# Shaping a minibinder for a Rhodococcus hydrolase domain

The target was an AB hydrolase-1 domain-containing protein from Rhodococcus, possibly a single domain of it. The site of interest spanned several helices, a short strand and the loops around them.

Target sequence: MTPLRTRTPPEWARDNVDRLVDASAAPTTRARAETLGDLLHREGISDAVEMMSRSDLLAIVAEISCPLMVVYGQNDTITPADESIRRFGALRRPPDIQRVARSGHLLPVEAPAELAGHIRNHIQEEQQ

Starting minibinder, 64 residues: PKVIEIDDDGTLNLYEDDEDDEYYFVVDGVELPAYMYFDEDDDSLSLLLQPKNGKAVILPAAAN

Structure prediction before any mutation:
Amino acid sequence: MTPLRTRTPPEWARDNVDRLVDASAAPTTRARAETLGDLLHREGISDAVEMMSRSDLLAIVAEISCPLMVVYGQNDTITPADESIRRFGALRRPPDIQRVARSGHLLPVEAPAELAGHIRNHIQEEQQ
Amino acid sequence: PKVIEIDDDGTLNLYEDDEDDEYYFVVDGVELPAYMYFDEDDDSLSLLLQPKNGKAVILPAAAN
Repeated sequence: MTPLRTRTPPEWARDNVDRLVDASAAPTTRARAETLGDLLHREGISDAVEMMSRSDLLAIVAEISCPLMVVYGQNDTITPADESIRRFGALRRPPDIQRVARSGHLLPVEAPAELAGHIRNHIQEEQQ
Repeated sequence: PKVIEIDDDGTLNLYEDDEDDEYYFVVDGVELPAYMYFDEDDDSLSLLLQPKNGKAVILPAAAN
């Protein structure tokens, strides 16, 4: 029997959820984060092997010439916004950086409506 | 296609078939082709979302 690619929440996901989501996240949000985090971990590793030549995010951001927005959770400890603001601030065309309050790393799970609003506003704006 | 979808009520959906390996991320009804990048400096993954109107959004993804 070959197991499905999606596993039941392993001890890894449970052990790591506090790093992924904000401390204020509700239990249902945490359960969803475990599901999405496990999925992204599985799919991301496979795609990362195919995309290793593009492993420098600063270089990728520097090559994007269209309007770019980067969205961070305010309390994200995995990819802290302050570190990225410093890295991107030296670029000739720094991205628009948005922070989402009371959110950690998994914005689609922690603050889906706020994330969608930022994306919609960015897509619809003509200012750049 | 492999699709990660979060409905407006927060329900998370995963769709998978074997036709191709492209990804779509659906947030609040907005369909965004997604590409994943691994950042060796941070050991983190990022999602690059490219709506068709010539704009880009980067969303840091979960690292392992």

All structures and binding effects described here were computed, not measured. Each mutant was built on the running best and compared with it, and its swaps were carried forward only if it took that place. The first running best was the starting design, which could not be placed reliably on the target.

## The binder's strands and the target's middle segment

The first mutant combined I6R, V27M and L59I, in strands 1, 3 and 6, with the loop swap K55E. Predicted binding was reduced. Neither design had a dependable pose, so contacts could not explain the difference.

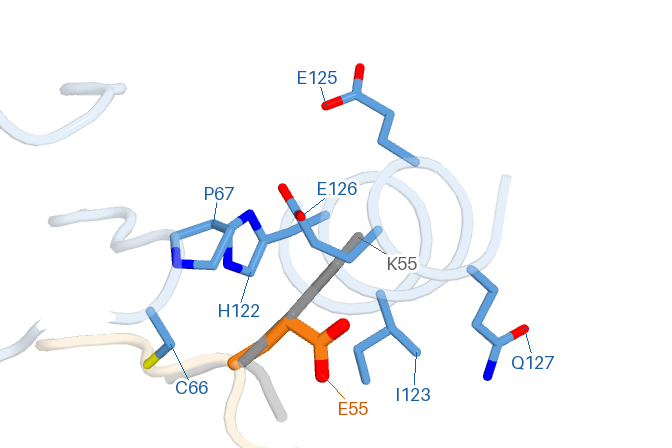
Binder swap K55E near target P67, H122 and E125, with the old side chain gray, the new one orange and target residues blue. Here and below, any dashes link polar atoms that lie close in one sampled model; the discussion ignores those that don't recur across predictions.

With I4P in strand 1 and F38Y in strand 4, computed binding went up, and both swaps were kept. The binder now had a credible pose, in which Y38 rested against target I45 and A48 while P4 made no lasting contact. Either swap could have been responsible.

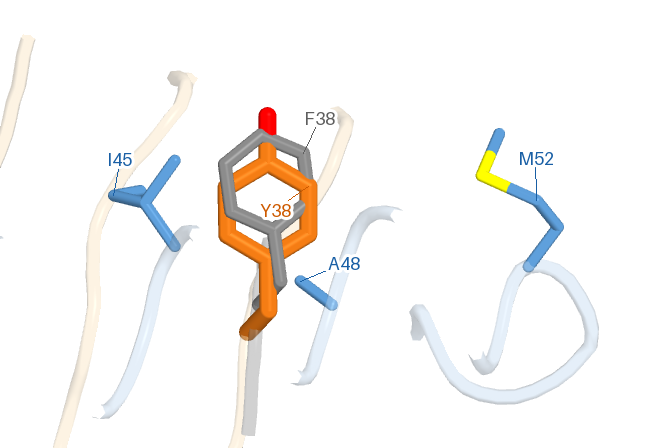
Binder swap F38Y beside target I45, A48 and M52.

M36L, alone in strand 4, increased predicted affinity and was carried forward. Methionine and leucine both lay against target E43, so the local contacts offered little explanation. Elsewhere, binder A56 reached target I64, while binder L32 left target I123.

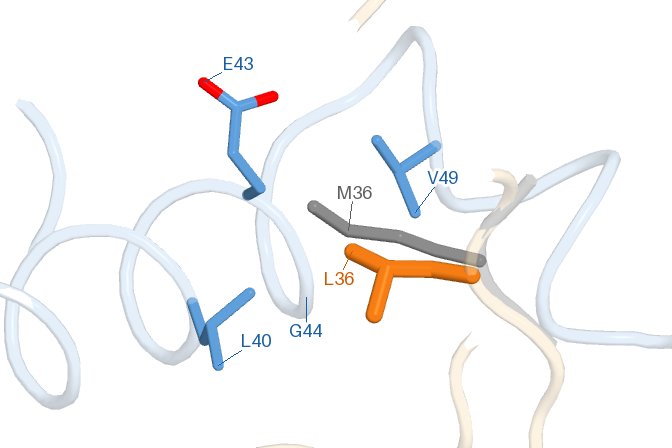
Binder swap M36L among target L40, E43, G44 and V49.

## The binder's loops and their polar partners

The loop swaps D41Y and D42S left predicted binding unchanged and were not kept. Binder D41 had only grazed the target, whereas Y41 lay against target E83 and R87 and hydrogen-bonded to E83. However, S42 gave up the aspartate's salt bridge to target R87, so gain and loss may have cancelled.

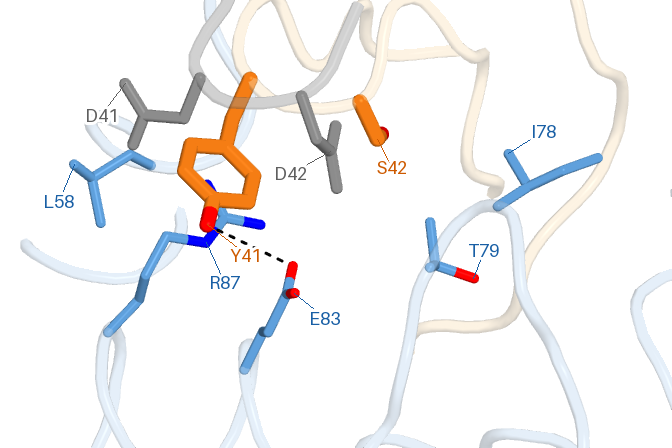
Binder swaps D41Y and D42S near target I78, T79, E83 and R87.

D41Y returned alongside V30E, S46F and A56L in strands 4, 5 and 6. Predicted binding was improved, and all four entered the running best. Binder Y41 again engaged target E83 and R87, F46 settled against target L57, and E30 merely brushed target I123. The larger L56 kept alanine's backbone bonds and contact with target I64, and added C66. Extra packing plausibly helped, though no swap was isolated.

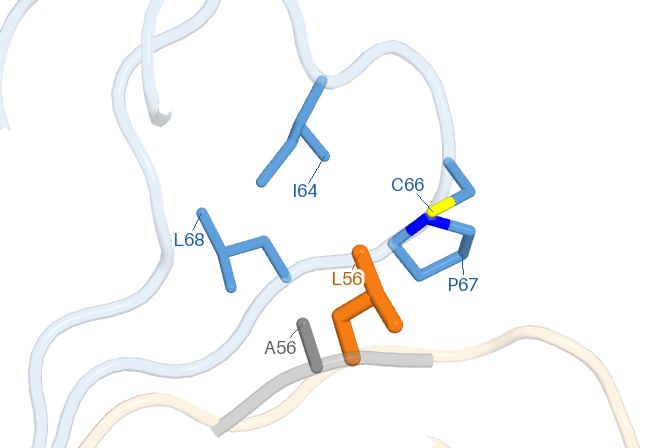
Binder swap A56L beside target I64, C66, P67 and L68.

Two loop swaps, E40F and K55V, sent computed binding sharply down. Binder K55 had hydrogen-bonded to the backbone of target H122, I123 and E125, which a valine side chain cannot do. F40 lost the backbone pairing with target S55, and the binder moved. Either loss could have mattered.

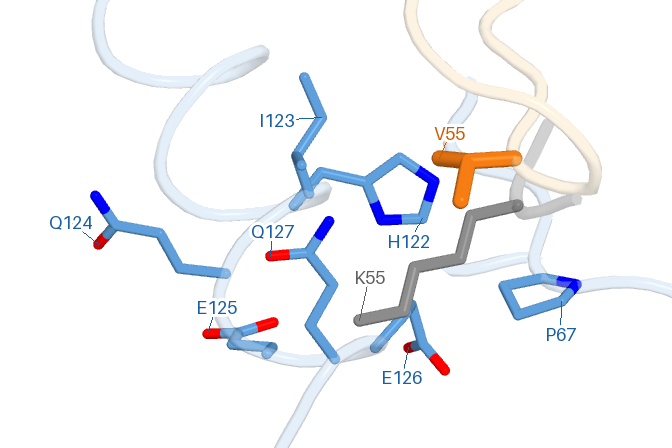
Binder swap K55V near target P67, H122, I123 and E125.

The single loop swap D28Q greatly decreased predicted affinity. Aspartate had formed a salt bridge with target R120 and a hydrogen bond to Q124. Neutral glutamine still touched R120 but made neither bond, and binder E5 lost its own bridge to that arginine. This suggested that negative charge was valuable here.

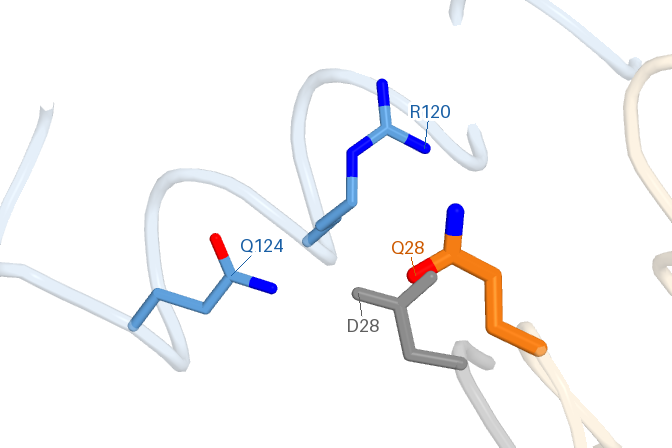
Binder swap D28Q with target R120 and Q124.

## The nonpolar surface around target L36 and L40

P4I restored the original residue in strand 1, while L45Y changed strand 5. The pair was expected to help and joined the running best. Binder I4 met target L36 and P108, and in an altered pose binder I6 reached target L115 and A116. Y45 gave up leucine's packing against target V49 and M52. Isoleucine suits a strand better than proline, which may have contributed, but the swaps were not tested separately.

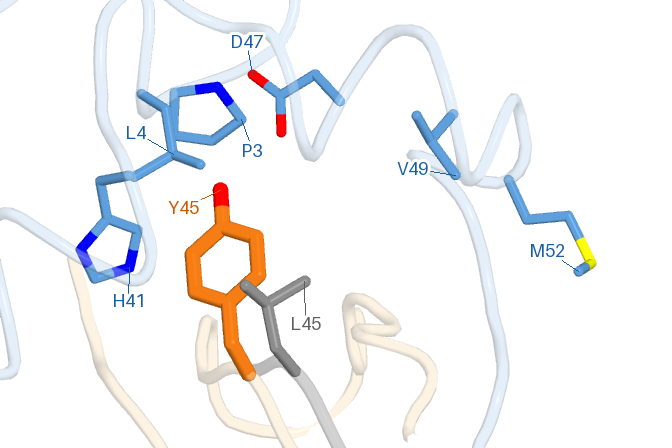
Binder swap L45Y with target H41, V49 and M52.

Predicted affinity increased with Y23L in strand 3 and A62M in strand 6, and both were retained. Binder A62 had touched target W12 and H41; the long, flexible methionine reached W12, G37, L40 and L106. L23 stayed against target L40 without tyrosine's hydrogen bonds. Fuller coverage of this nonpolar patch was a plausible reason for the pair's gain.

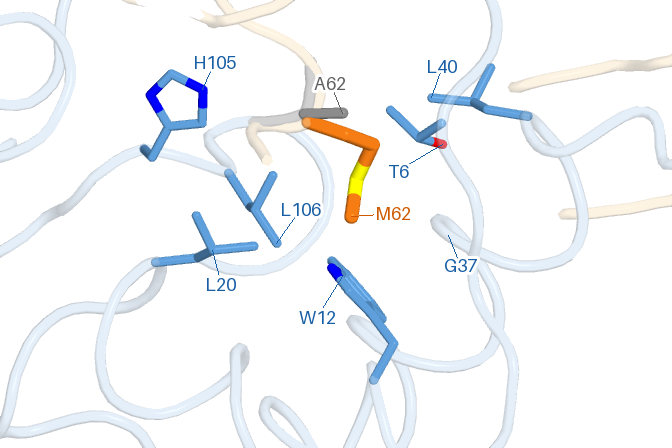
Binder swap A62M among target W12, G37, L40 and L106.

## The target's S55 loop and A116 helix

Reversing a loop charge with E40K made no real difference to computed binding, so glutamate stayed. Lysine added contact with target S55 and D56 and kept the bond to S55. That bond joined two backbones, which may explain why either charge was tolerated.

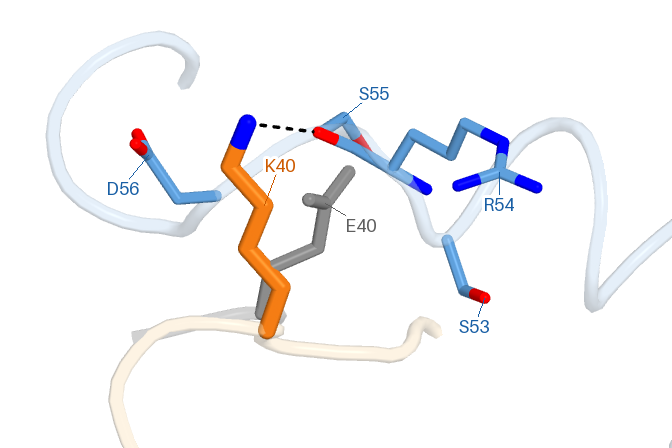
Binder swap E40K beside target R54, S55 and D56.

The next mutant carried the strand swaps I6Q, Y15F and M62L with the loop swap D28E, and predicted binding was greatly reduced. Polar Q6 lost isoleucine's contacts with target P112, L115 and A116. L62 gained target L20 but lost W12, G37 and the bond to H105. E28 preserved the salt bridge to target R120, and binder position 15 had little contact either way. With four swaps and a changed pose, the cause remained uncertain.

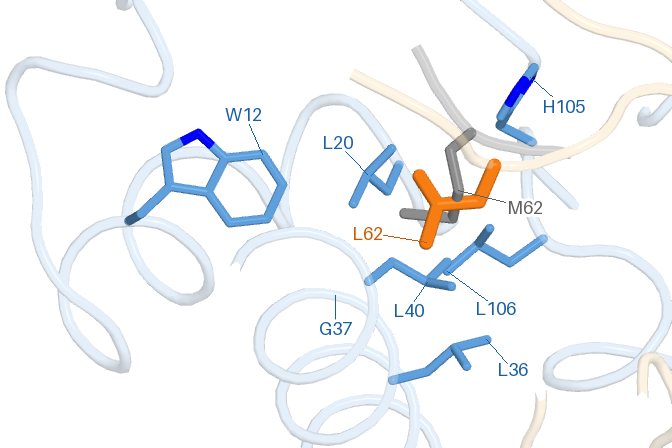
Binder swap M62L among target W12, L20, L40 and L106.

Y37L in strand 4, paired with E40Q, was expected to hurt. Binder Y37 had only skimmed target S55, whereas L37 touched target M52, and Q40 kept the backbone pairing. These contacts did not explain the decline, though distant losses may have, including binder M62's backbone bond to target H105.

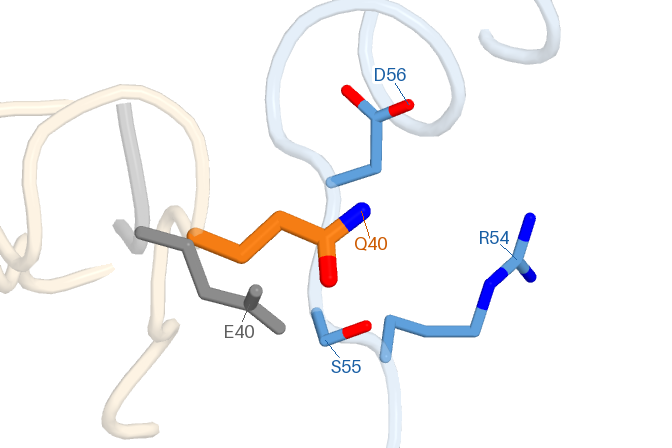
Binder swap E40Q beside target R54, S55 and D56.

Computed binding went far down with I6V in strand 1 and A61S in strand 6. The shorter valine retained target P112 and A116 but missed L115, which binder F25 also lost. A backbone bond to target H105 passed from binder M62 to S61. Thinner packing on the helix was a possible cause, although the serine could not be excluded.

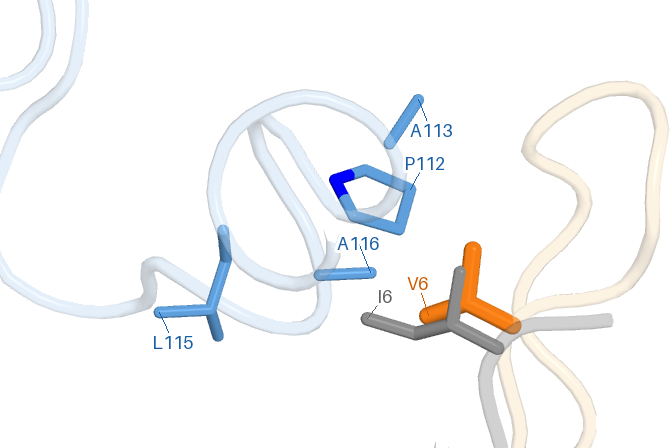
Binder swap I6V facing target P112, L115 and A116.

## The target's strand and the surface near L57

After F46A in strand 5 and L56I in strand 6, predicted affinity was about level, and the running best stood. Binder A46 still touched target L57, while I56 kept leucine's contacts and added target L68. Either the aromatic ring was dispensable or the isoleucine made up for it.

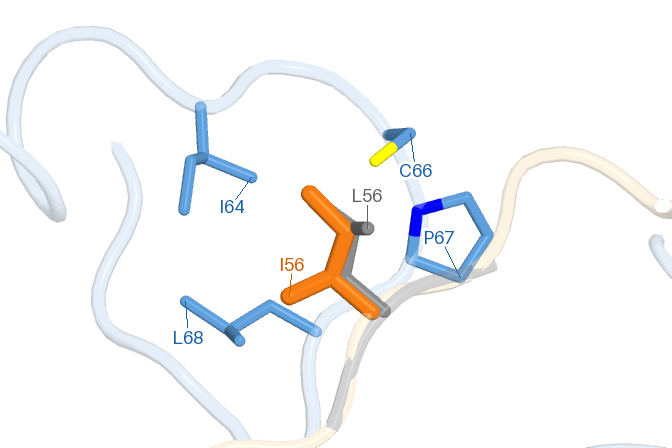
Binder swap L56I beside target I64, C66 and L68.

Y38R and D39Y, neighbours in strand 4, decreased predicted affinity. R38 lost tyrosine's packing on target R54 and its backbone pairing with S55. Y39 removed a like-charge encounter with target D56, but traded the salt bridge to R87 for a hydrogen bond and packing. The binder also shifted, and the lost anchors may have outweighed the relief from repulsion.

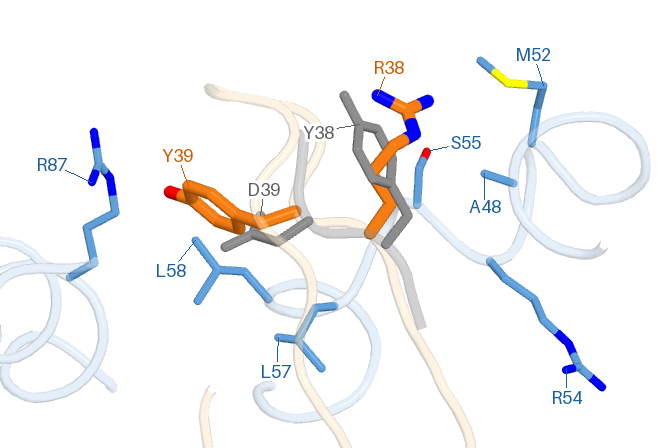
Binder swaps Y38R and D39Y near target R54, S55, L57 and R87.

## Aliphatic side chains along the binder's strands

Predicted binding was reduced by L14I in strand 2 together with the loop swap Y41L. As the pose moved, I14 exchanged target T35 for L40 while keeping L36 and L39. L41 still touched target R87 but, lacking the ring and hydroxyl, lost E83. Both changes were plausible contributors.

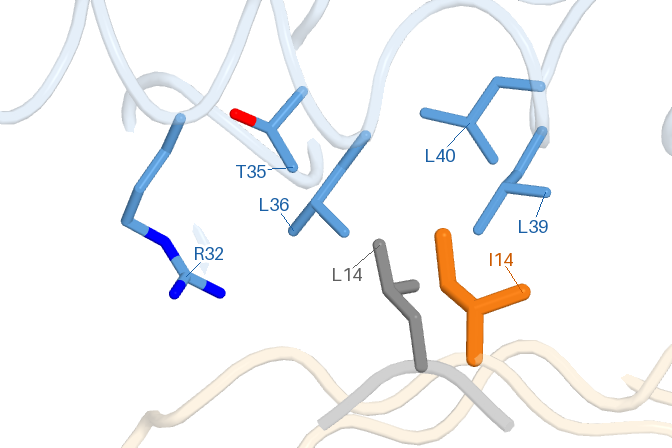
Binder swap L14I facing target T35, L36, L39 and L40.

I4L in strand 1 and L32Y in strand 4 were expected to hurt severely. Binder I4 had rested on target L36, and binder L32 on target I123. In the displaced pose neither replacement held a contact, suggesting that side-chain shape mattered at one or both positions.

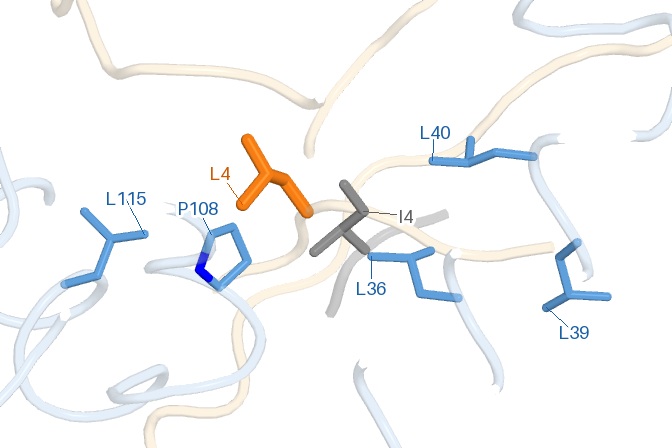
Binder swap I4L near target L36, L39, L40 and P108.

With L12V alone in strand 2, computed binding went steeply down. Leucine had reached target R32, P108 and V109, and its backbone had hydrogen-bonded to R32. Valine touched only target L36, and the contacts of binder strand 1 rearranged. Being shorter and branched closer to the backbone, it probably could not span the same gap.

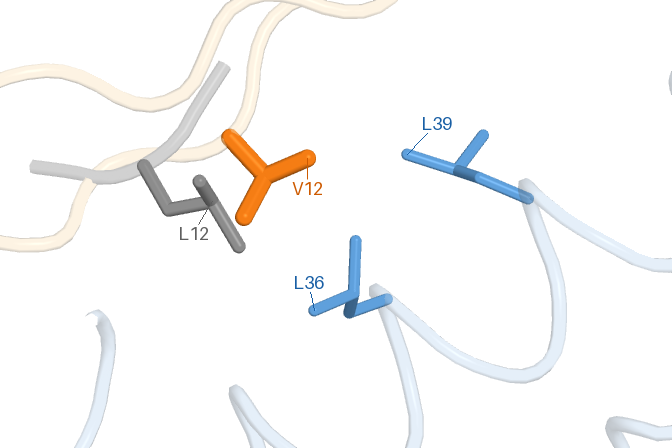
Binder swap L12V near target L36 and L39, with the old binder laid onto the new pose.

L49A in strand 5 and I58L in strand 6 produced a large decrease in predicted affinity. Binder L58 kept the backbone pairing with target M69 and V71 but lost L68, while A49 lost a faint contact with target I119. The pose changed, and strand 1 lost contacts too. Removing leucine's bulk might also have loosened the binder's own packing.

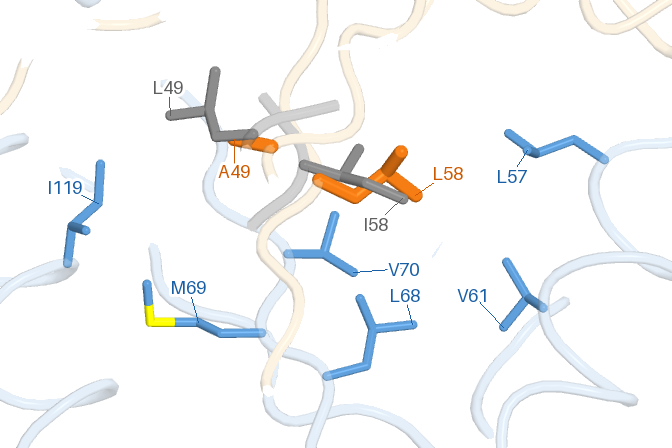
Binder swaps I58L and L49A with target L57, L68, V70 and I119.

## The interface as a whole

The best design overall was the mutant that added Y23L and A62M. It also carried V30E, M36L, F38Y, D41Y, L45Y, S46F and A56L, with position 4 back at isoleucine. Its interface was modelled with confidence, and its predicted binding was greatly improved over the start.

Final sequence: PKVIEIDDDGTLNLYEDDEDDELYFVVDGEELPAYLYYDEYDDSYFLLLQPKNGKLVILPAMAN

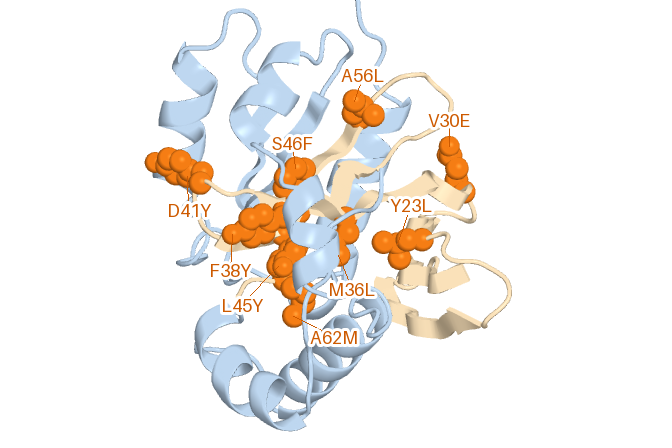
The final complex, with the target pale blue, the binder pale orange and side chains that differ from the start as orange spheres.

The predictions favored a binder that paired its backbone with the target's strand, through binder L56 and I58, and covered the nearby nonpolar surfaces with well-fitted side chains. Leucine at binder position 12, facing target R32, P108 and V109, had direct support from a single swap, as did leucine over methionine at 36. Combined swaps pointed less firmly to isoleucine at binder positions 4, 6 and 58, leucine at 14 and 32, and methionine at 62, reaching toward target W12 and L106.

Among polar contacts, the predictions favored an acidic residue at binder position 28 opposite target R120. More tentatively, they favored binder D39 opposite target R87, binder Y41 against target E83, and binder K55 donating hydrogen bonds to the target backbone around I123. Binder position 40 accepted either charge, and positions 46 and 56 tolerated other nonpolar residues when changed together.

The clearest changes to avoid were neutralizing binder D28 and shortening L12, followed by making position 6 smaller or polar and removing the lysine at 55. Even exchanges between leucine and isoleucine often accompanied lower predicted binding, so similar chemistry was no guarantee of a similar fit.